# Minibinder variants against methylated-DNA--protein-cysteine methyltransferase

The starting design was an 89-residue minibinder that sat against the DNA repair protein methylated-DNA--protein-cysteine methyltransferase through its own helices 3 and 4 and the loop between them.

Target sequence: MNHCVIQSPVGQLKLSSSGGYLLRIDFINEQEVCSLPTDSLLKESVKQLQAYFNGKLEFFDLPLKPIGTDFQLRVWEALGKIPYGASWSYLQQATFLGDAKCIRAAASANGKNPLPIVIPCHRVIGTDQKLVGFGGGLWRKEWLLGHEKHPNYLYKQGMIKF

Starting binder sequence: MSAFRRMLERLAEGFERAGVLPEAAALMREMVAAPDEELSDGFAELFMLLINPELEEPYNEEQRAFLDEFDEEHMAPLLLEYEEWRRQQ

Structure prediction before any mutation:
Amino acid sequence: MNHCVIQSPVGQLKLSSSGGYLLRIDFINEQEVCSLPTDSLLKESVKQLQAYFNGKLEFFDLPLKPIGTDFQLRVWEALGKIPYGASWSYLQQATFLGDAKCIRAAASANGKNPLPIVIPCHRVIGTDQKLVGFGGGLWRKEWLLGHEKHPNYLYKQGMIKF
Amino acid sequence: MSAFRRMLERLAEGFERAGVLPEAAALMREMVAAPDEELSDGFAELFMLLINPELEEPYNEEQRAFLDEFDEEHMAPLLLEYEEWRRQQ
């Protein structure tokens, strides 16, 4: 398992890789020493994240291997279908998964997403375009949506929170 | 009383009887009595309580059956009823 810690507009990020796959991105709330990527996958992951934050990348092309239940894996795969700058409601997410009856279970799986930003759980939002739940805190979710120029969050893209 | 508030009242009663998610039931009761202006923020908080698995107690089989019925029969209607109520504001 290899790791690196980088700075970003949404705070420090810890990236974890193994076997040629990106496994986790963790938000760091405490100051840690930044560390350089030690393998080619981490280097490419950092490059794409930096391009994303600089507004130069809308789609990640990285080998991902999130670990979870079969249902969680289905949810995380479906999140990848939400376009940059767009969002789904929780009902739309559940309907895409094939059954509106899974709203609570899918919402729970969003919160357990091991690869935020790259797997775009921030693109699922509540009714009235309100932000509900995000493993990294709502300020990060708000920043990401504004960065992606979501129509209801455009006024947020000029604010940088570190 | 609006159809949305009536639904909240019926759901709160059901949750209370089942002994399930008491914070969500309490918020539903509070929302029934709250002014219209507070319902949007209240609903966002309610939804967060309903989807947070860390608030689930170790529930017995009857309580889990209640939650399964809520997921199957009431969760989507709750969202749709709120959206309908909101559109009328």
């Amino acid at each position: 398992m290899n790791h690196c810690v980088i700075q970003s507009p949404v705070g420090q990020l810890k990236l974890s890789s193994s076997g040629g796959y990106l496994l986790r991105i963790d938000f760091i709330n405490e100051q840690e020493v930044c560390s350089l990527p030690t393998d080619s996958l981490l280097k490419e992951s950092v490059k794409q994240l930096q391009a994303y934050f600089n507004g130069k990348l809308e789609f990640f092309d990285l080998p991902l291997k999130p670990i979870g239940t079969d249902f969680q894996l289905r949810v995380w795969e479906a999140l990848g279908k939400i376009p940059y700058g767009a969002s789904w409601s929780y009902l739309q997410q559940a309907t895409f998964l094939g059954d509106a009856k899974c709203i609570r279970a899918a919402a729970s799986a969003n919160g357990k997403n091991p690869l935020p930003i790259v797997i775009p759980c921030h693109r699922v939002i509540g009714t009235d375009q309100k932000l509900v739940g995000f493993g990294g805190g709502l300020w990060r979710k708000e920043w990401l949506l504004g960065h992606e120029k979501h129509p209801n969050y455009l006024y947020k893209q000029g604010m940088i929170k570190f | 009383m609006s159809a949305f508030r009536r639904m909240l009242e019926r759901l709160a009663e059901g949750f209370e009887r089942a002994g399930v998610l008491p914070e969500a039931a309490a918020l539903m009761r509070e929302m029934v009595a709250a002014p219209d202006e507070e319902l949007s923020d209240g609903f966002a908080e309610l939804f967060m309580l309903l989807i947070n698995p860390e608030l689930e107690e170790p529930y017995n089989e009857e309580q889990r059956a209640f939650l399964d019925e809520f997921d199957e029969e009431h969760m989507a209607p709750l969202l749709l009823e709120y959206e309908e109520w909101r559109r009328q504001q």

Binder residues L50, I51, E56, F70, D71 and M75 gathered around target R104. Binder F47, M48, L79 and L80 covered a hydrophobic surface formed by target Y90, L91, I103 and V132, while polar binder residues met target T127, D128 and K130.

All structures and binding outcomes here are computed predictions without experimental support. Each trial made one mutation in the incumbent, the best design up to that point.

## 1. Trial F70->Y

Binder F70, in helix 4, rested against target R104. The predicted consequence of F70->Y was greatly weakened binding, and the starting design remained the incumbent. The variant could not be placed reliably on the target, so its contacts are unknown. Tyrosine adds only a hydroxyl, which may have lacked room or a hydrogen-bond partner.

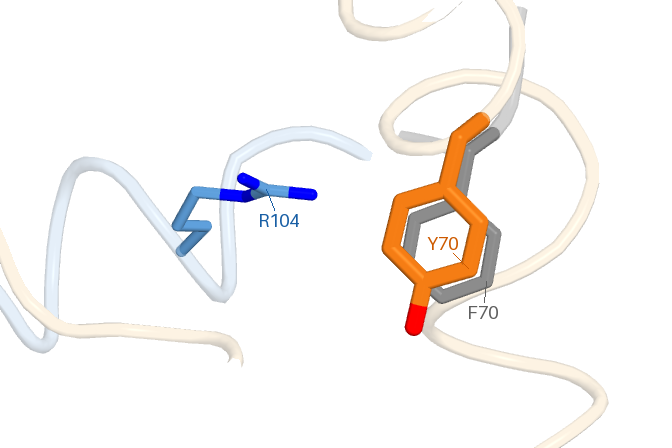
Binder F70->Y beside target R104, with the old side chain in gray, the new one in orange and the target in blue. Throughout, dashed lines are the polar contacts of just the one model drawn; only those that persist from model to model count as bonds in the text.

## 2. Trial A44->M

Binder A44, in helix 3, only grazed target K130 and V132. Carrying A44->M, the binder was predicted to bind about as before, and the mutation was not kept. Methionine reached far enough to pack against target V132, but that contact apparently added little.

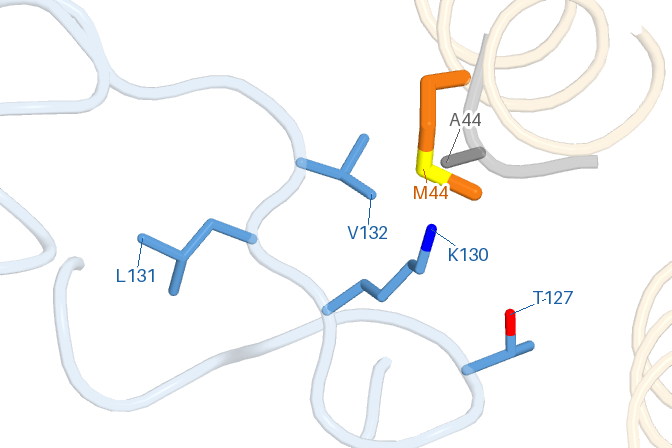
Binder A44->M with target T127, K130, L131 and V132.

## 3. Trial E56->D

Binder E56, in the loop, formed a salt bridge with target R104. Predicted affinity after E56->D stood about level with that of the incumbent, so E56 stayed. The shorter aspartate kept the charge but made no lasting target contact, suggesting that this bridge was dispensable.

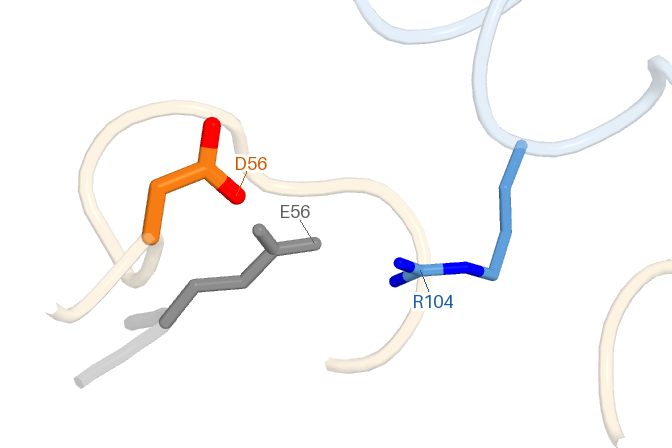
Binder E56->D with target R104.

## 4. Trial Y82->F

Binder Y82, in helix 4, lay against target D128 and hydrogen-bonded to it. With Y82->F, the binder was expected to bind much as before, and the incumbent was unchanged. Phenylalanine kept the packing without the hydrogen bond, so the hydroxyl probably contributed little.

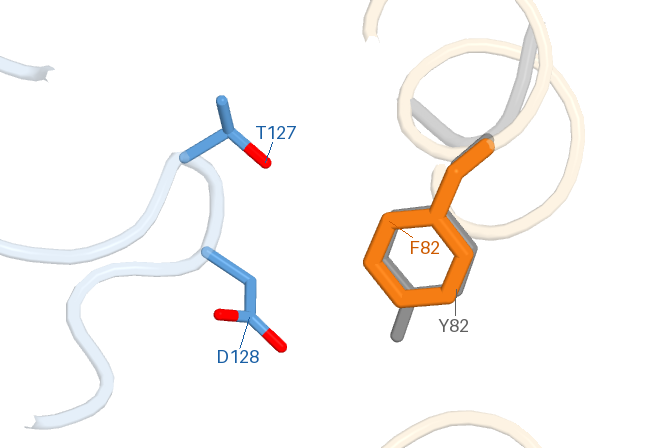
Binder Y82->F with target T127 and D128.

## 5. Trial R86->F

Binder R86, in helix 4, met target D128 through both packing and a salt bridge. The modelled effect of R86->F was favorable for binding, and this variant became the incumbent. Phenylalanine gave up the bridge but still lay against target D128. The contacts do not explain the gain, though an exposed salt bridge can be worth little in water, and a ring loses less freedom on binding than a flexible arginine.

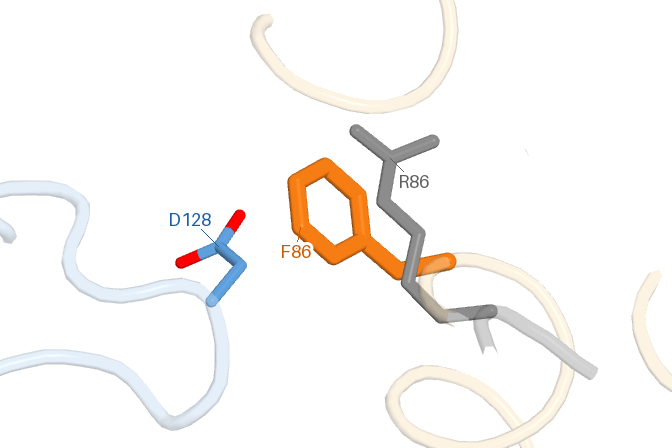
Binder R86->F with target D128.

## 6. Trial F70->E

In the incumbent, now carrying F86, binder F70 of helix 4 still leaned on target R104. The F70->E variant underperformed the incumbent by a wide margin in predicted binding and was dropped. No dependable bound arrangement emerged. Glutamate could in principle pair with arginine, but this result and trial 1 together suggest that the position needs a nonpolar ring.

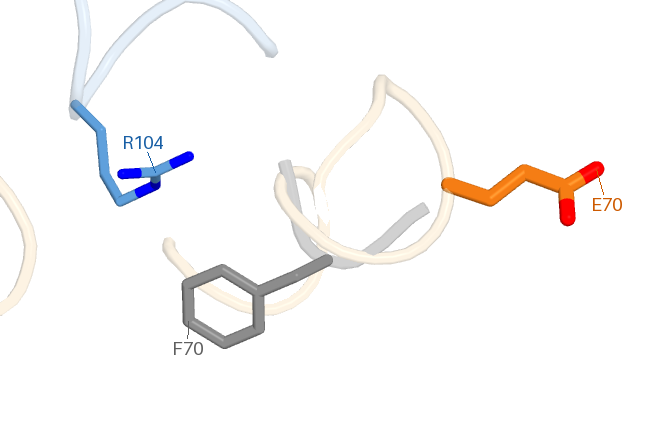
Binder F70->E with target R104, the variant superimposed on the earlier design's pose.

## 7. Trial L79->Y

Binder L79, in helix 4, made hydrophobic contact with target I103. The computed consequence of L79->Y was much weaker binding, so leucine stayed. Tyrosine touched target Y90 and L91 as well as I103, binder P53 reached target K112, and binder E83 hydrogen-bonded to target T127. However, binder F70, E72 and M75 lost their contacts with target R104, K101 and I103, respectively. The larger ring probably shifted helix 4 out of place.

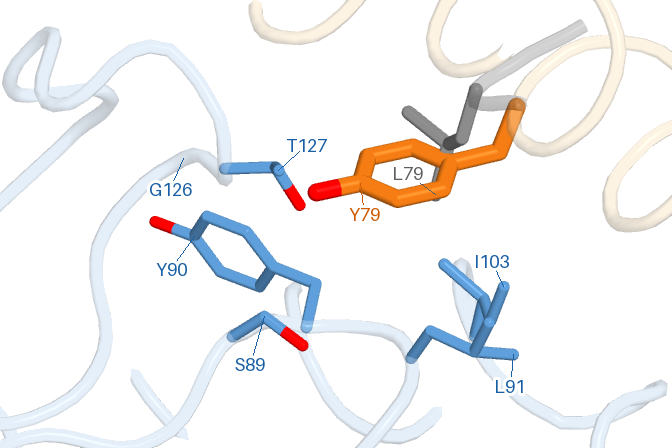
Binder L79->Y among target residues including Y90, L91, I103 and T127.

## 8. Trial L80->F

Binder L80, also in helix 4, sat against target L91. Carrying L80->F, the binder was predicted to bind far less readily, and the mutation was discarded. Phenylalanine touched the same target residue, so the contacts leave the drop unexplained. A flat ring may fit this spot less well than a branched leucine.

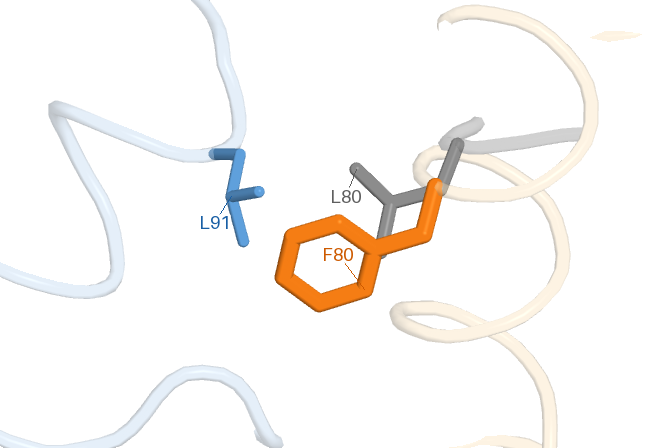
Binder L80->F with target L91.

## 9. Trial F47->H

In the incumbent, binder F47 of helix 3 nestled among target Y90, I103, A107 and V132. Predicted affinity after F47->H stood far below that of the incumbent, and F47 was retained. Histidine held on to target Y90 and V132 but lost I103 and A107. Binder M48 also left target G133, while binder A44 and D71 gained packing on target K130 and R104, respectively. The smaller, more polar ring was probably a poor match for this hydrophobic patch.

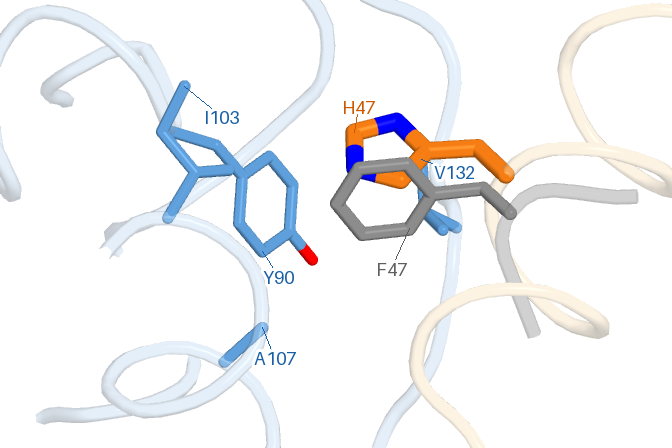
Binder F47->H with target Y90, I103, A107 and V132.

## 10. Trial L50->D

Binder L50, in helix 3, made a backbone hydrogen bond to target R104. With L50->D, the binder was expected to bind far less avidly, and the incumbent stood. Aspartate only brushed the arginine despite their opposite charges.

Contacts changed along the helix. Binder F47, M48 and I51 lost their packing on target V132, G133 and R104, respectively. Binder F43 met target L131, binder S40 hydrogen-bonded to target K130, and binder F47 took up a backbone hydrogen bond to target R104. The leucine side chain may therefore have helped seat helix 3, even though its target contact was a backbone bond.

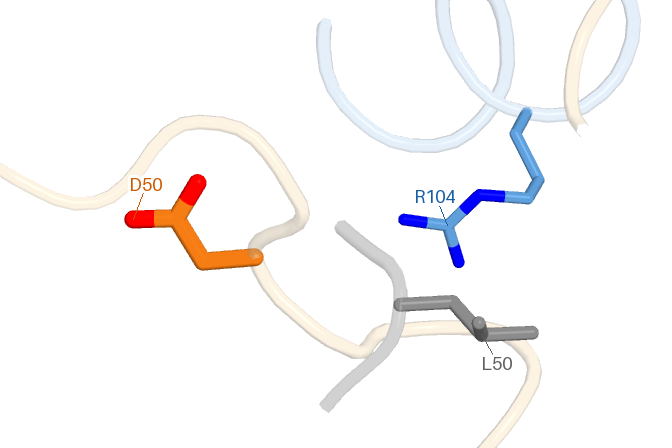
Binder L50->D with target R104, the old binder superimposed on the new pose.

## 11. Trial E54->Y

Binder E54, in the loop, had only glancing contact with target K112. The modelled effect of E54->Y was strongly unfavorable for binding, and it was not carried forward. Tyrosine found no stable target partner, and binder E56 lost its salt bridge to target R104. Since losing that bridge was harmless in trial 3, the contacts do not account for the result. Longer-range attraction between the glutamate and the target lysine may have mattered.

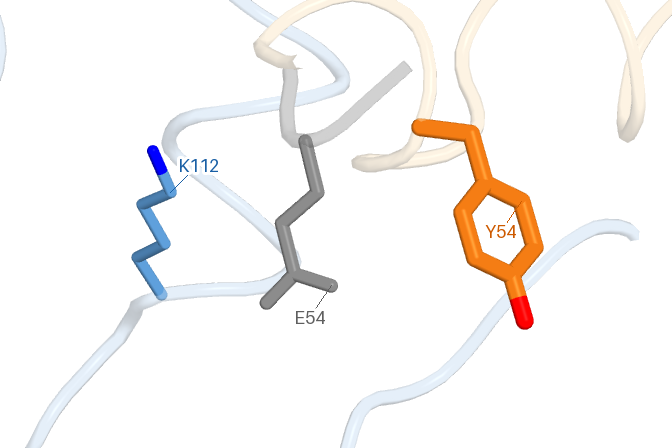
Binder E54->Y with target K112.

## 12. Trial A76->Y

Binder A76, in helix 4, lay just within reach of target L91 and I103. The A76->Y variant fell far short of the incumbent in predicted binding, so alanine stayed. Tyrosine packed against both target residues, and binder P53 reached target K112, but binder F70 came off target R104 and binder L80 off target L91. As in trial 7, added bulk seems to have made local contacts at the expense of the helix's overall fit.

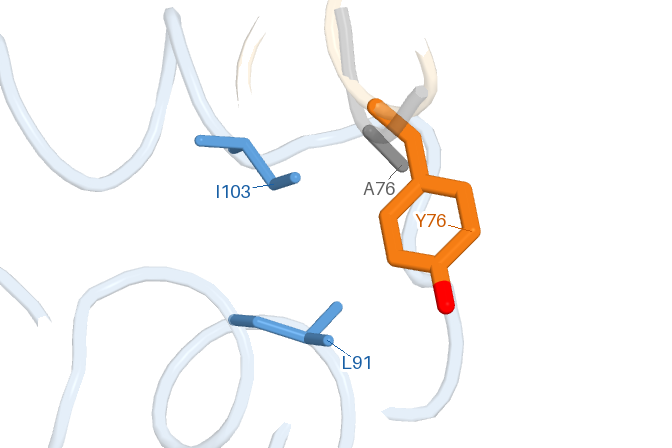
Binder A76->Y with target L91 and I103.

## 13. Trial E83->D

Binder E83, in helix 4, rested on target T127. The predicted consequence of E83->D was weakened binding, and glutamate was kept. Aspartate retained the packing and added a hydrogen bond to target T127, so the contacts offer no clear cause. The shorter side chain may have made that bond only with some strain.

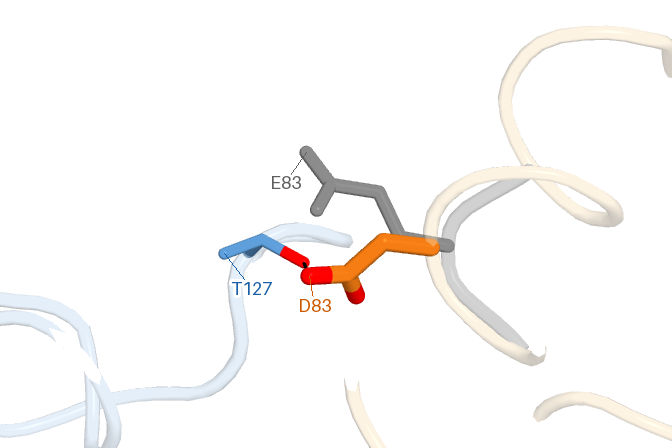
Binder E83->D with target T127.

## 14. Trial L67->K

Binder L67, in helix 4, made marginal contact with target R104. Carrying L67->K, the binder was predicted to bind much less readily, and the incumbent held. Lysine put a positive charge near target R104, which lost its hydrogen bond to binder L50 and its packing with binder F70. Binder F47 also left target A107. New packing of binder D71 on target R104 and a salt bridge from binder E73 to target K101 did not compensate. Charge repulsion probably unsettled the cluster around the arginine.

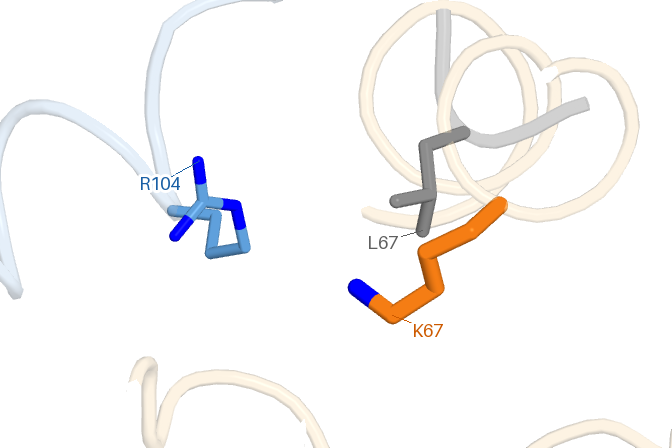
Binder L67->K with target R104.

## 15. Trial L67->M

This mutation again replaced binder L67, at the fringe of target R104. Predicted affinity after L67->M stood above that of the incumbent, and the variant took its place. Methionine also only skimmed the arginine, while binder F47 lost contact with target I103 and binder E56 lost its bridge to target R104. These changes do not explain the gain. A flexible, uncharged side chain may have settled better here than leucine while avoiding lysine's repulsion.

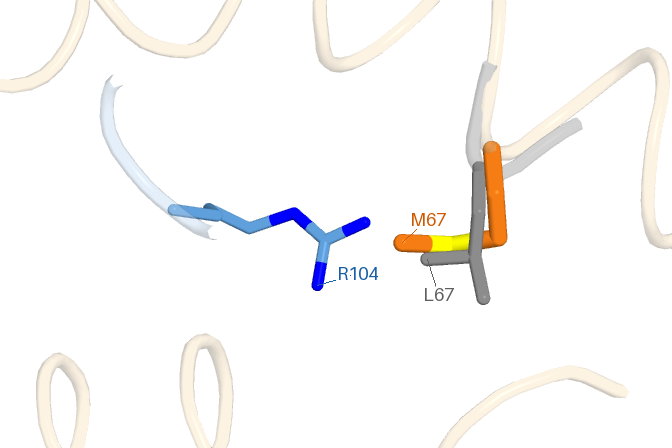
Binder L67->M with target R104.

## The best design

The best design overall was the start with L67->M + R86->F. It ranked far above the starting design in predicted binding, and its interface was modelled with confidence.

Final binder sequence: MSAFRRMLERLAEGFERAGVLPEAAALMREMVAAPDEELSDGFAELFMLLINPELEEPYNEEQRAFMDEFDEEHMAPLLLEYEEWFRQQ

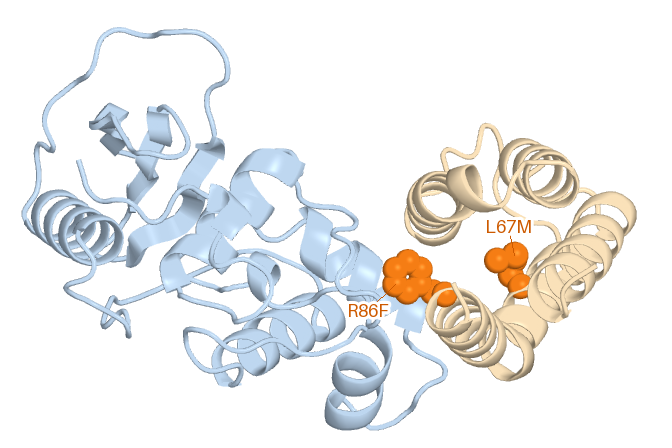
The final complex, with the target in pale blue, the binder in pale orange and the side chains from L67->M + R86->F as orange spheres.

## What this target wants from a binder

The predictions favor a largely nonpolar cradle for target R104. In the best design, binder I51, F70 and M75 packed against it, L50 made a backbone hydrogen bond and D71 supplied the countercharge. Binder position 70 did best as phenylalanine, 50 as leucine and 67 as methionine. Acids at 50 or 70, a hydroxyl on the ring at 70 and a positive charge at 67 are best avoided.

On the target's hydrophobic surface, the predictions favor fit over bulk: phenylalanine at binder position 47, a small alanine at 76 and leucines at 79 and 80. Histidine at 47 and the aromatic replacements at the other three positions were all strongly disfavored, even where they added local contacts.

Along target T127 and D128, the predictions favor glutamate over aspartate at binder position 83, either tyrosine or phenylalanine at 82, and phenylalanine over arginine at 86. Elsewhere, binder positions 44 and 56 tolerated the changes tried, whereas the acidic E54 appears worth keeping despite its slight contact with the target.